Mutations on a 70-residue minibinder against a helicase/RNase D protein

The residue to notice on this target is an exposed tyrosine beside a leucine, at the end of a helix and surrounded by lysines and arginines. The target is Protein containing Helicase and RNase D, from Candidatus Magnetomorum sp. HK-1, possibly one domain of it. All structures and binding effects here come from computation; none has been measured.

Target sequence: MSIQYKFFWISPDNSHHMETELNQFLNSIQVISVDRKFVTNGSKSQFCIIIEYMSKQSPEKQSNTAKRIDYREVLSPEDFSLYATIRDWRKETAKKNGLQLYSILNNEQMANIAQNKITTKEGLQTVDGFGKTRMENYGDDIIKIVKKAIGSKKEQLRLTG
Starting binder: SEREIRRVEREGRRARKVDADLDADTQEILKNMKPGSKADQRRLAELNRAAVETFDVLSALEAEYARLMQ

Co-folded model of the target and the binder:
């Protein structure tokens, strides 16, 4: 049994179109719950429709048992802060290069890097799925991010200590 | 207010669950991707668009949470 979520974003500019897509989606799945939240980001406001649902019978969902983790619930506040910084970098890098977010780093890789404070290429090689291509494209950037976070923490500790 | 904080925390958990699912679904497609498959490319694009939207939701919720805790 697999529970899934779908987000629909509704604004005055797209409400007619999104109503059709929302209703078509609702007809294609078994709805568990529907929630709606008003979200403001600067001058931009939208309604987010959050649909908790069960997919129609599909073979792919039952194969995934281990890697759907909410890392906010697993990582310490410090480790999650570094995780989120890497996540922000991932979004910027994906935008710059026209790439898939998760093809740069998946969530497990980001959590591993943040939790272990990986600052060397040798350390990055121990991260599952982080191979030669990712090392060449992103290794230096990731190491810089982690080193900066660690350096800032050491500087902060000296100033307060 | 405490009700708003609990709501933001609950919505954050839901959004992070969606992000986790999108990540897993994307990794499955990338692992099994057929070269030149338009269906796989379209599905990846849809998953990526949802992931960006989910991140924007998380960013907005985290900002709202910070304001509520101040």
């Amino acid at each position: 049994m697999s529970i899934q979520y779908k987000f629909f974003w509704i604004s005055p500019d797209n409400s007619h179109h999104m109503e059709t897509e929302l209703n078509q989606f609702l007809n294609s799945i078994q709805v568990i719950s529907v929630d709606r939240k008003f979200v403001t980001n600067g001058s931009k406001s939208q309604f987010c429709i959050i649909i908790e649902y069960m997919s129609k019978q599909s073979p792919e969902k039952q194969s995934n048992t281990a890697k759907r983790i909410d890392y906010r619930e697993v990582l310490s506040p410090e480790d999650f802060s570094l995780y989120a910084t890497i996540r922000d970098w991932r979004k910027e890098t994906a935008k710059k290069n026209g790439l898939q977010l998760y093809s740069i780093l998946n969530n497990e890789q980001m959590a591993n890097i943040a939790q272990n404070k990986i600052t060397t290429k040798e350390g990055l090689q121990t991260v599952d799925g982080f191979g030669k291509t990712r090392m060449e494209n992103y290794g230096d950037d990731i190491i810089k991010i982690v080193k900066k976070a660690i350096g800032s923490k050491k500087e902060q500790l000296r100033l307060t200590g | 207010s405490e009700r708003e904080i609990r709501r933001v925390e609950r919505e954050g958990r839901r959004a992070r669950k969606v992000d986790a699912d999108l990540d897993a679904d994307t990794q499955e497609i990338l692992k099994n991707m057929k070269p030149g498959s338009k269906a796989d490319q379209r599905r990846l694009a849809e998953l990526n668009r949802a992931a960006v939207e989910t991140f924007d939701v998380l960013s907005a919720l985290e900002a709202e949470y910070a304001r509520l805790m101040q």

The tyrosine is the target's Tyr102. In the starting model, the binder's first helix (Leu22, Thr26) and second helix (Ala51) both touch it. Around it lie the target's Arg68, Arg87 and Lys91, which face several acidic binder residues. Each variant below changes the working design, meaning the best one so far.

1. Taken alone, the R16K variant may well bind the target far less tightly than the working design, by prediction, so Arg16 stays. This first-helix residue lies against the target's Asp70 and Arg72 and forms salt bridges with Asp70 and Glu73. With lysine, the model finds no dependable placement. Lysine keeps the positive charge, so charge alone probably isn't enough here.

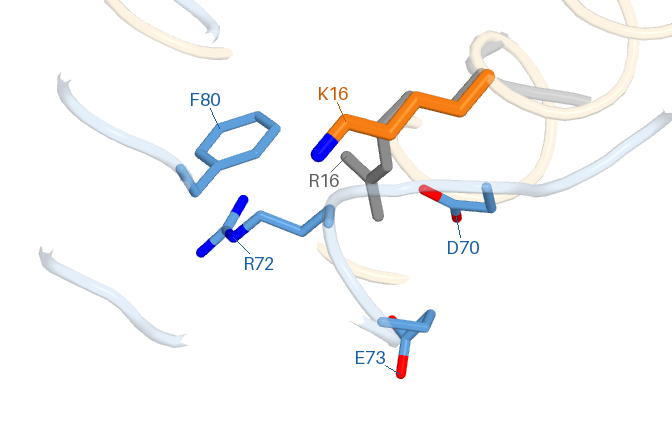
R16K laid onto the earlier pose, with the old side chain gray, the new one orange, and the target's Asp70, Arg72, Glu73 and Phe80 blue. Throughout, dashed lines are the polar contacts of just the one model drawn; the text follows the consensus of the predictions, so the two can differ.

2. Swapping in L44Y is predicted to leave a much weaker binder of the target, and the mutation is dropped. Leu44, in the second helix, reaches the target's Gln100 through a backbone hydrogen bond. With tyrosine, the predicted complex loses its reliable arrangement. The larger side chain may simply not fit.

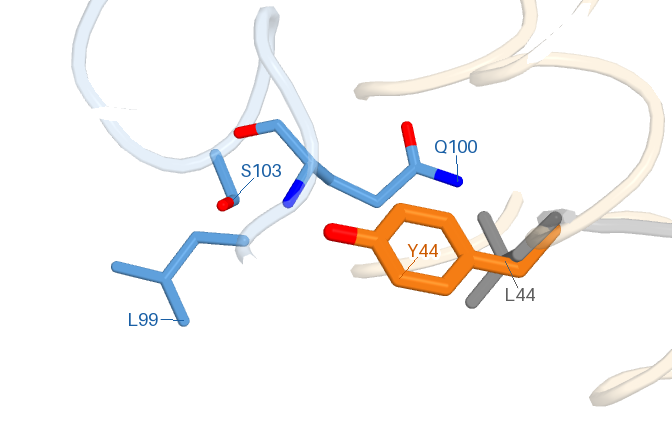
L44Y laid onto the earlier pose, near the target's Leu99, Gln100 and Ser103.

3. With N48L, the binder appears, in the model, to bind the target far less tightly, so Asn48 remains. This second-helix side chain sits against the target's Gln100 and hydrogen-bonds to the backbone of Leu101. Leucine can't make that hydrogen bond, which is a likely part of the problem, and no trustworthy pose is left to inspect.

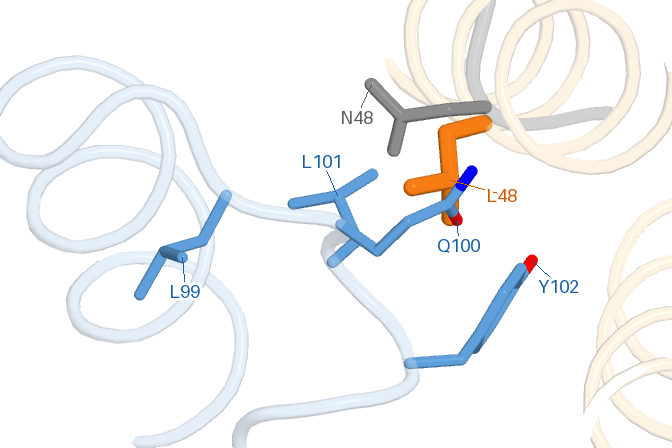
N48L laid onto the earlier pose, near the target's Leu99, Gln100, Leu101 and Tyr102.

4. Taken alone, the D21N variant may well bind the target more tightly than the working design, by prediction, and it becomes the new working design. Asp21, in the first helix, has a salt bridge with the target's Arg68. Asn21 gives up that charge pairing but hydrogen-bonds to Arg68 through both its backbone and its side chain. Those bonds may more than make up for the lost charge.

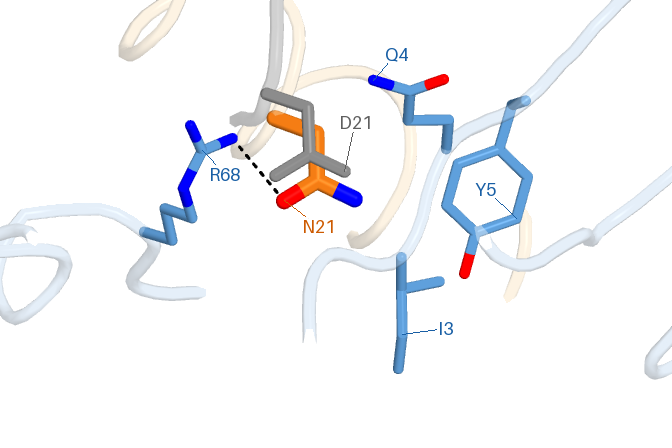
D21N, near the target's Ile3, Gln4, Tyr5 and Arg68.

5. Swapping in L44Y, now alongside Asn21, is expected to leave a much weaker binder of the target, and Leu44 is kept. In this working design Leu44 makes only marginal contact with the target's Gln100, yet tyrosine again leaves the model without a dependable pose. Bulk remains the plausible objection.

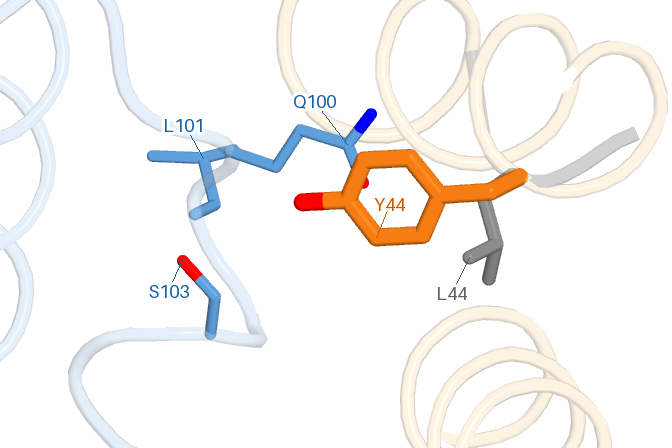
L44Y laid onto the earlier pose, near the target's Gln100, Leu101 and Ser103.

6. With N48D, the binder appears, in the model, to bind the target more tightly, and Asp48 is carried forward. Its own listed contacts don't change: it still sits against the target's Gln100 and hydrogen-bonds to the backbone of Leu101. Elsewhere, the binder's Leu30 and Leu44 now rest on the target's Tyr102, while Asp23 and Ala51 leave it. That greasier contact with the aromatic ring may help, but the contacts at position 48 don't explain the gain.

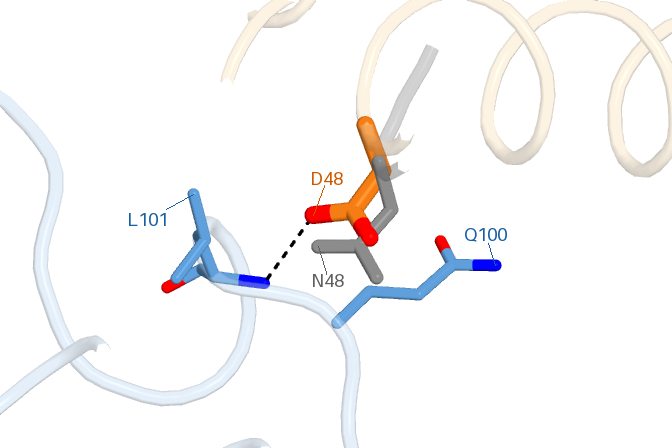
N48D, near the target's Gln100 and Leu101.

7. Taken alone, the D48K variant may well bind the target far less tightly than the working design, by prediction, so Asp48 stays. The mutation replaces a negative side chain that hydrogen-bonds to the backbone of the target's Leu101 with a longer, positive one. The model can't place the result reliably. The change in charge, the added length, or both may be to blame.

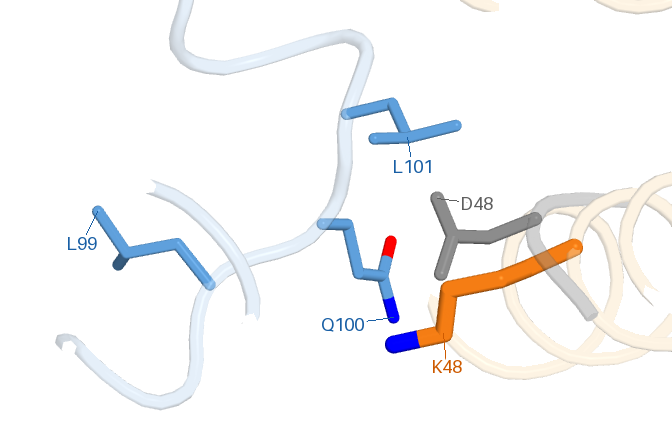
D48K laid onto the earlier pose, near the target's Leu99, Gln100 and Leu101.

8. Swapping in R14K is predicted to leave an equally good binder of the target, and the working design keeps Arg14. Neither side chain, in the first helix, has a lasting contact with the target. Both are also positively charged, so a neutral result is unsurprising.

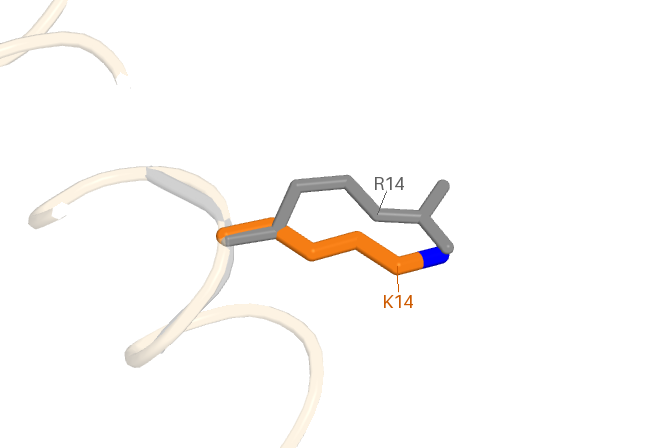
R14K, with the old binder laid onto the new pose and no target residue close enough to be drawn.

9. With A24L, the binder appears, in the model, to bind the target less tightly, and Ala24 is retained. This first-helix alanine touches the target's Lys67 and Arg68; leucine touches only Arg68. The pose shifts, and two other links to Arg68 disappear: Asn21's backbone hydrogen bond and Asp25's salt bridge. The extra bulk probably pushes the helix out of place.

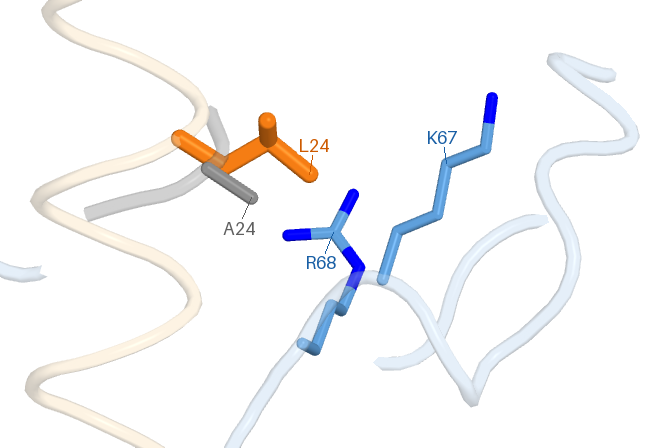
A24L, near the target's Lys67 and Arg68.

10. Taken alone, the A20L variant may well bind the target far less tightly than the working design, by prediction, so Ala20 stays. Leucine here keeps the alanine's contacts with the target's Arg68 and Ile69 and adds Asp70. But the pose moves, again costing Asn21's backbone hydrogen bond and Asp25's salt bridge with Arg68. The added size seems to cost more than its extra contact returns.

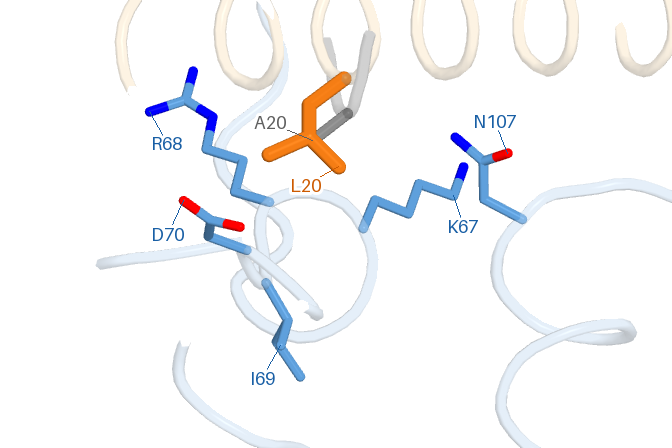
A20L, near the target's Lys67, Arg68, Ile69, Asp70 and Asn107.

11. Swapping in F55D is predicted to leave a stronger binder of the target, and Asp55 joins the working design. Phe55, in the second helix, lies over the target's Arg87, Asp88 and Lys91. Asp55 still touches Arg87 and gains a salt bridge with Arg90. Nearby, the binder's Leu58 now meets Arg87, and Ser59 hydrogen-bonds to Asp88 and Lys91. A negative charge plausibly suits this mostly positive patch better than an aromatic ring.

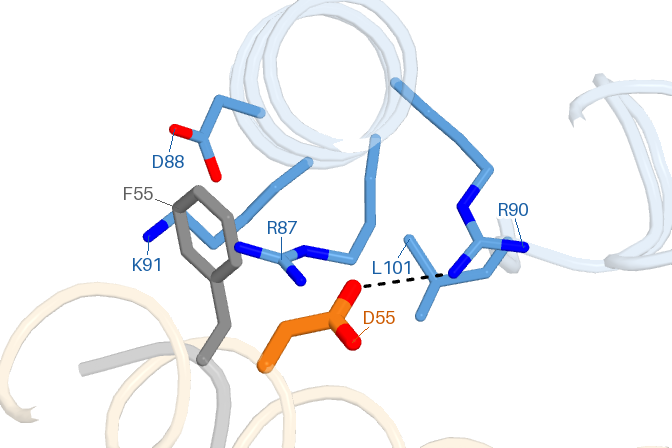
F55D, near the target's Arg87, Asp88, Arg90, Lys91 and Leu101.

12. With L44F, the binder appears, in the model, to bind the target less tightly, and Leu44 is kept. Leucine rests on the target's Tyr102, while phenylalanine sits against Gln100 instead. The binder's Leu30 also leaves Tyr102, though Asp23 and Ala51 now touch it. Phenylalanine lacks tyrosine's hydroxyl, so size is the likelier common problem at this position.

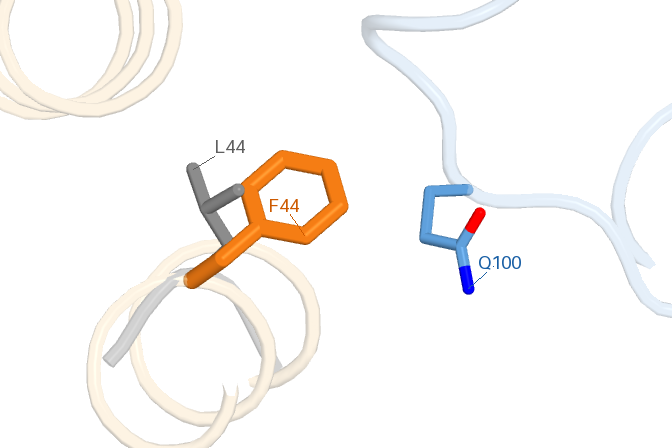
L44F, with the old binder laid onto the new pose, near the target's Gln100.

13. Taken alone, the R10V variant may well bind the target as tightly as the working design, by prediction, and Arg10 is kept. Neither side chain has a steady contact with the target from this first-helix position. The pose shifts a little way from Lys67, which Ala24 no longer touches, without a clear predicted cost.

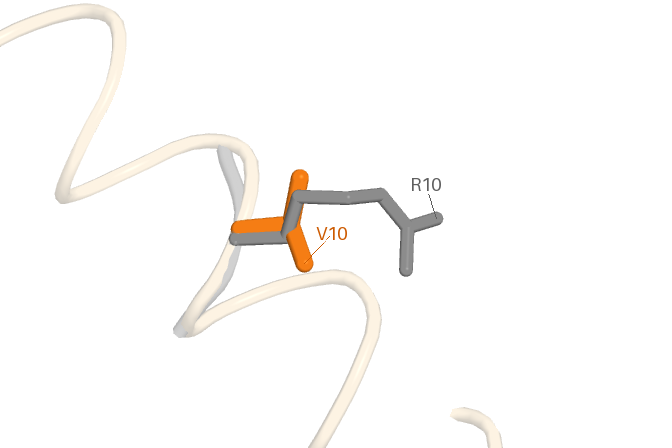
R10V, with the old binder laid onto the new pose and no target residue close enough to be drawn.

14. Swapping in E62K is predicted to leave a weaker binder of the target, so Glu62 stays. This second-helix glutamate forms a salt bridge with the target's Arg87; lysine has no lasting contact. The binder's Asp19 and Asp55 pair with Arg87 instead, but Asp55 gives up Arg90 and ends up near the like-charged Asp88. Putting a positive charge beside an arginine is the probable fault.

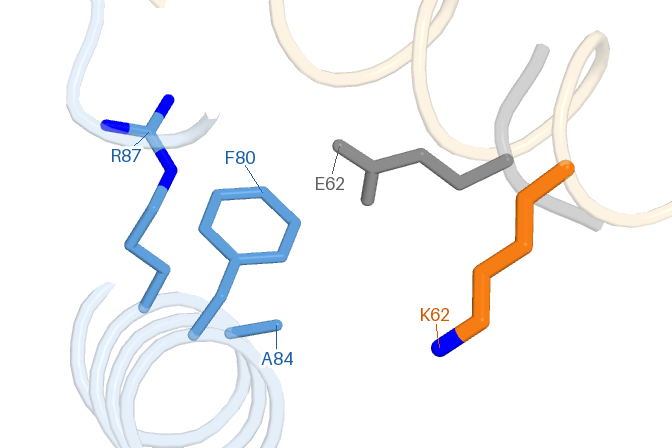
E62K, near the target's Phe80, Ala84 and Arg87.

15. With R14W, the binder appears, in the model, to bind the target just as tightly, and Arg14 is kept. In the current working design, Arg14 has a salt bridge with the target's Asp35. Tryptophan trades it for contact with Lys37 and Ile50, and the pose shifts. The lost charge pairing and the new aromatic contact may roughly cancel out.

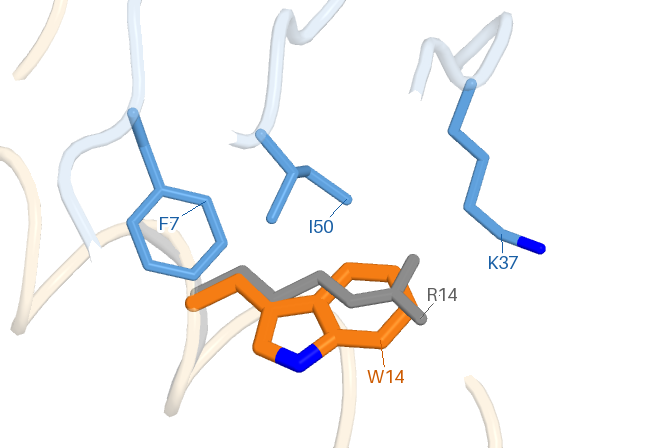
R14W, with the old binder laid onto the new pose, near the target's Phe7, Lys37 and Ile50.

16. Taken alone, the L61A variant may well bind the target as tightly as the working design, by prediction, and Leu61 is kept. Neither side chain, in the second helix, holds a contact with the target. The neighboring Glu62 gains contact with the target's Phe80, with no clear predicted benefit.

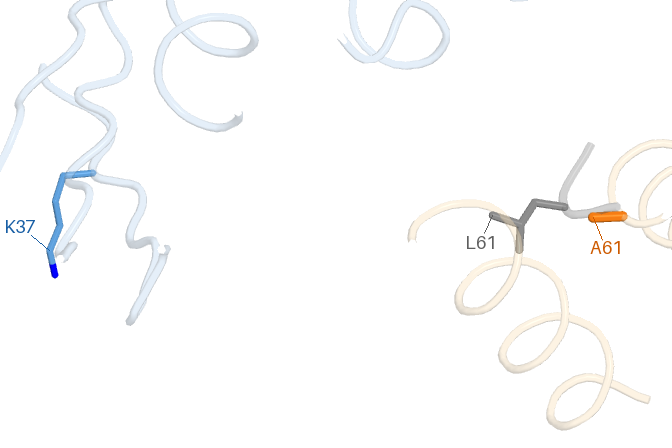
L61A, near the target's Lys37.

17. Swapping in D23R is predicted to leave a much weaker binder of the target, so Asp23 stays. This first-helix aspartate touches the target's Asn107 and hydrogen-bonds to its backbone. With arginine, the model offers no pose to rely on. A larger side chain of opposite charge probably can't take the aspartate's place.

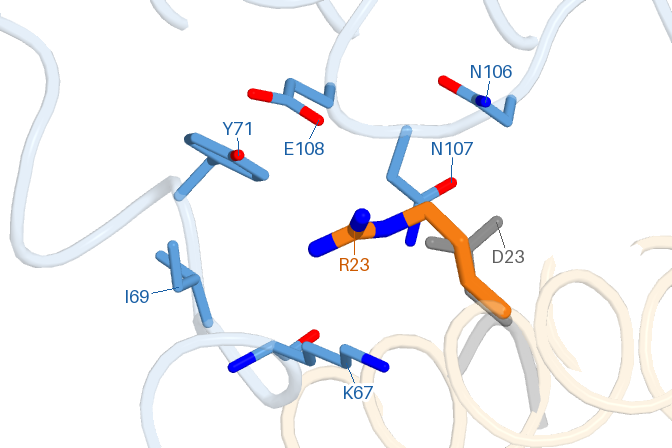
D23R laid onto the earlier pose, near the target's Lys67, Ile69, Tyr71, Asn106, Asn107 and Glu108.

18. With E11Y, the binder appears, in the model, to bind the target just as tightly, and Glu11 is kept. The first-helix glutamate only grazes the target's Lys37, and tyrosine holds no steady contact at all. Ala24 loses its touch on Lys67, again without a clear predicted cost.

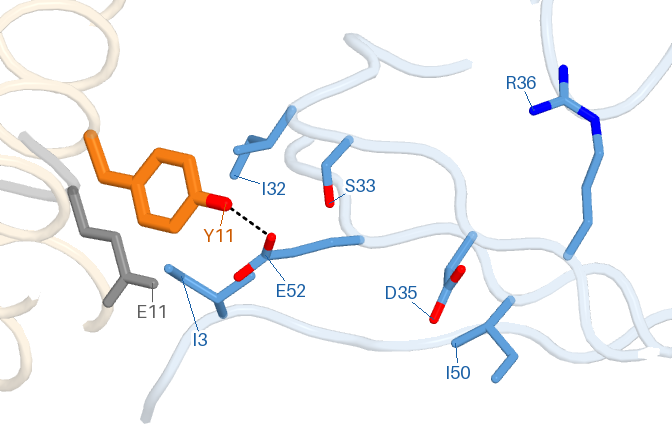
E11Y, near the target's Ile3, Ile32, Ser33, Asp35, Arg36, Ile50 and Glu52.

The overall best is therefore the design carrying D21N, N48D and F55D, predicted to bind far more tightly than the starting binder.

Final binder: SEREIRRVEREGRRARKVDANLDADTQEILKNMKPGSKADQRRLAELDRAAVETDDVLSALEAEYARLMQ

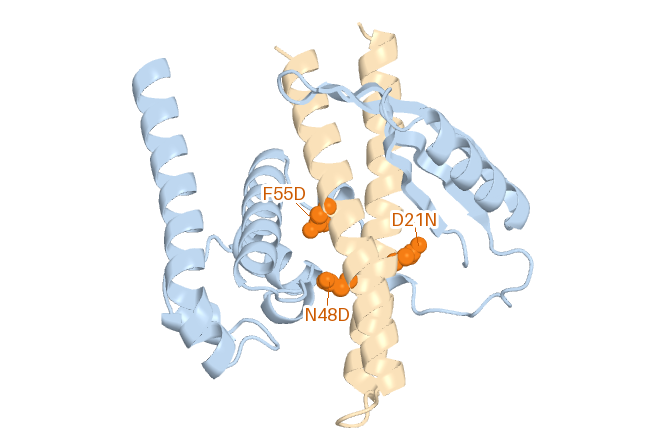
The whole final complex, with the target pale blue, the binder pale orange, and the side chains that differ from the start shown as orange spheres.

What does this target want from a binder? The predictions favor two helices that close around Tyr102 and answer the surrounding charges. On the first helix, they favor arginine at 16, facing the target's Asp70, and small alanines at 20 and 24, where leucine disturbs the links to Arg68. Asparagine at 21 does better than aspartate, so a salt bridge isn't always the best answer to an arginine. Aspartate at 23 suits Asn107; arginine there does not.

On the second helix, they favor leucine at 44, where both larger aromatics do worse, and aspartate at 48, ahead of asparagine and well ahead of leucine or lysine. Near Arg87 and Arg90, they favor acidic side chains at 55 and 62. Asp25 and Asp56 also pair with positive target residues, but no variant tests them. Positions 10, 11, 14 and 61 tolerate the changes tried, so they offer little to gain so far. What to avoid is extra bulk where the helices sit close to the target, and positive charge facing its arginines.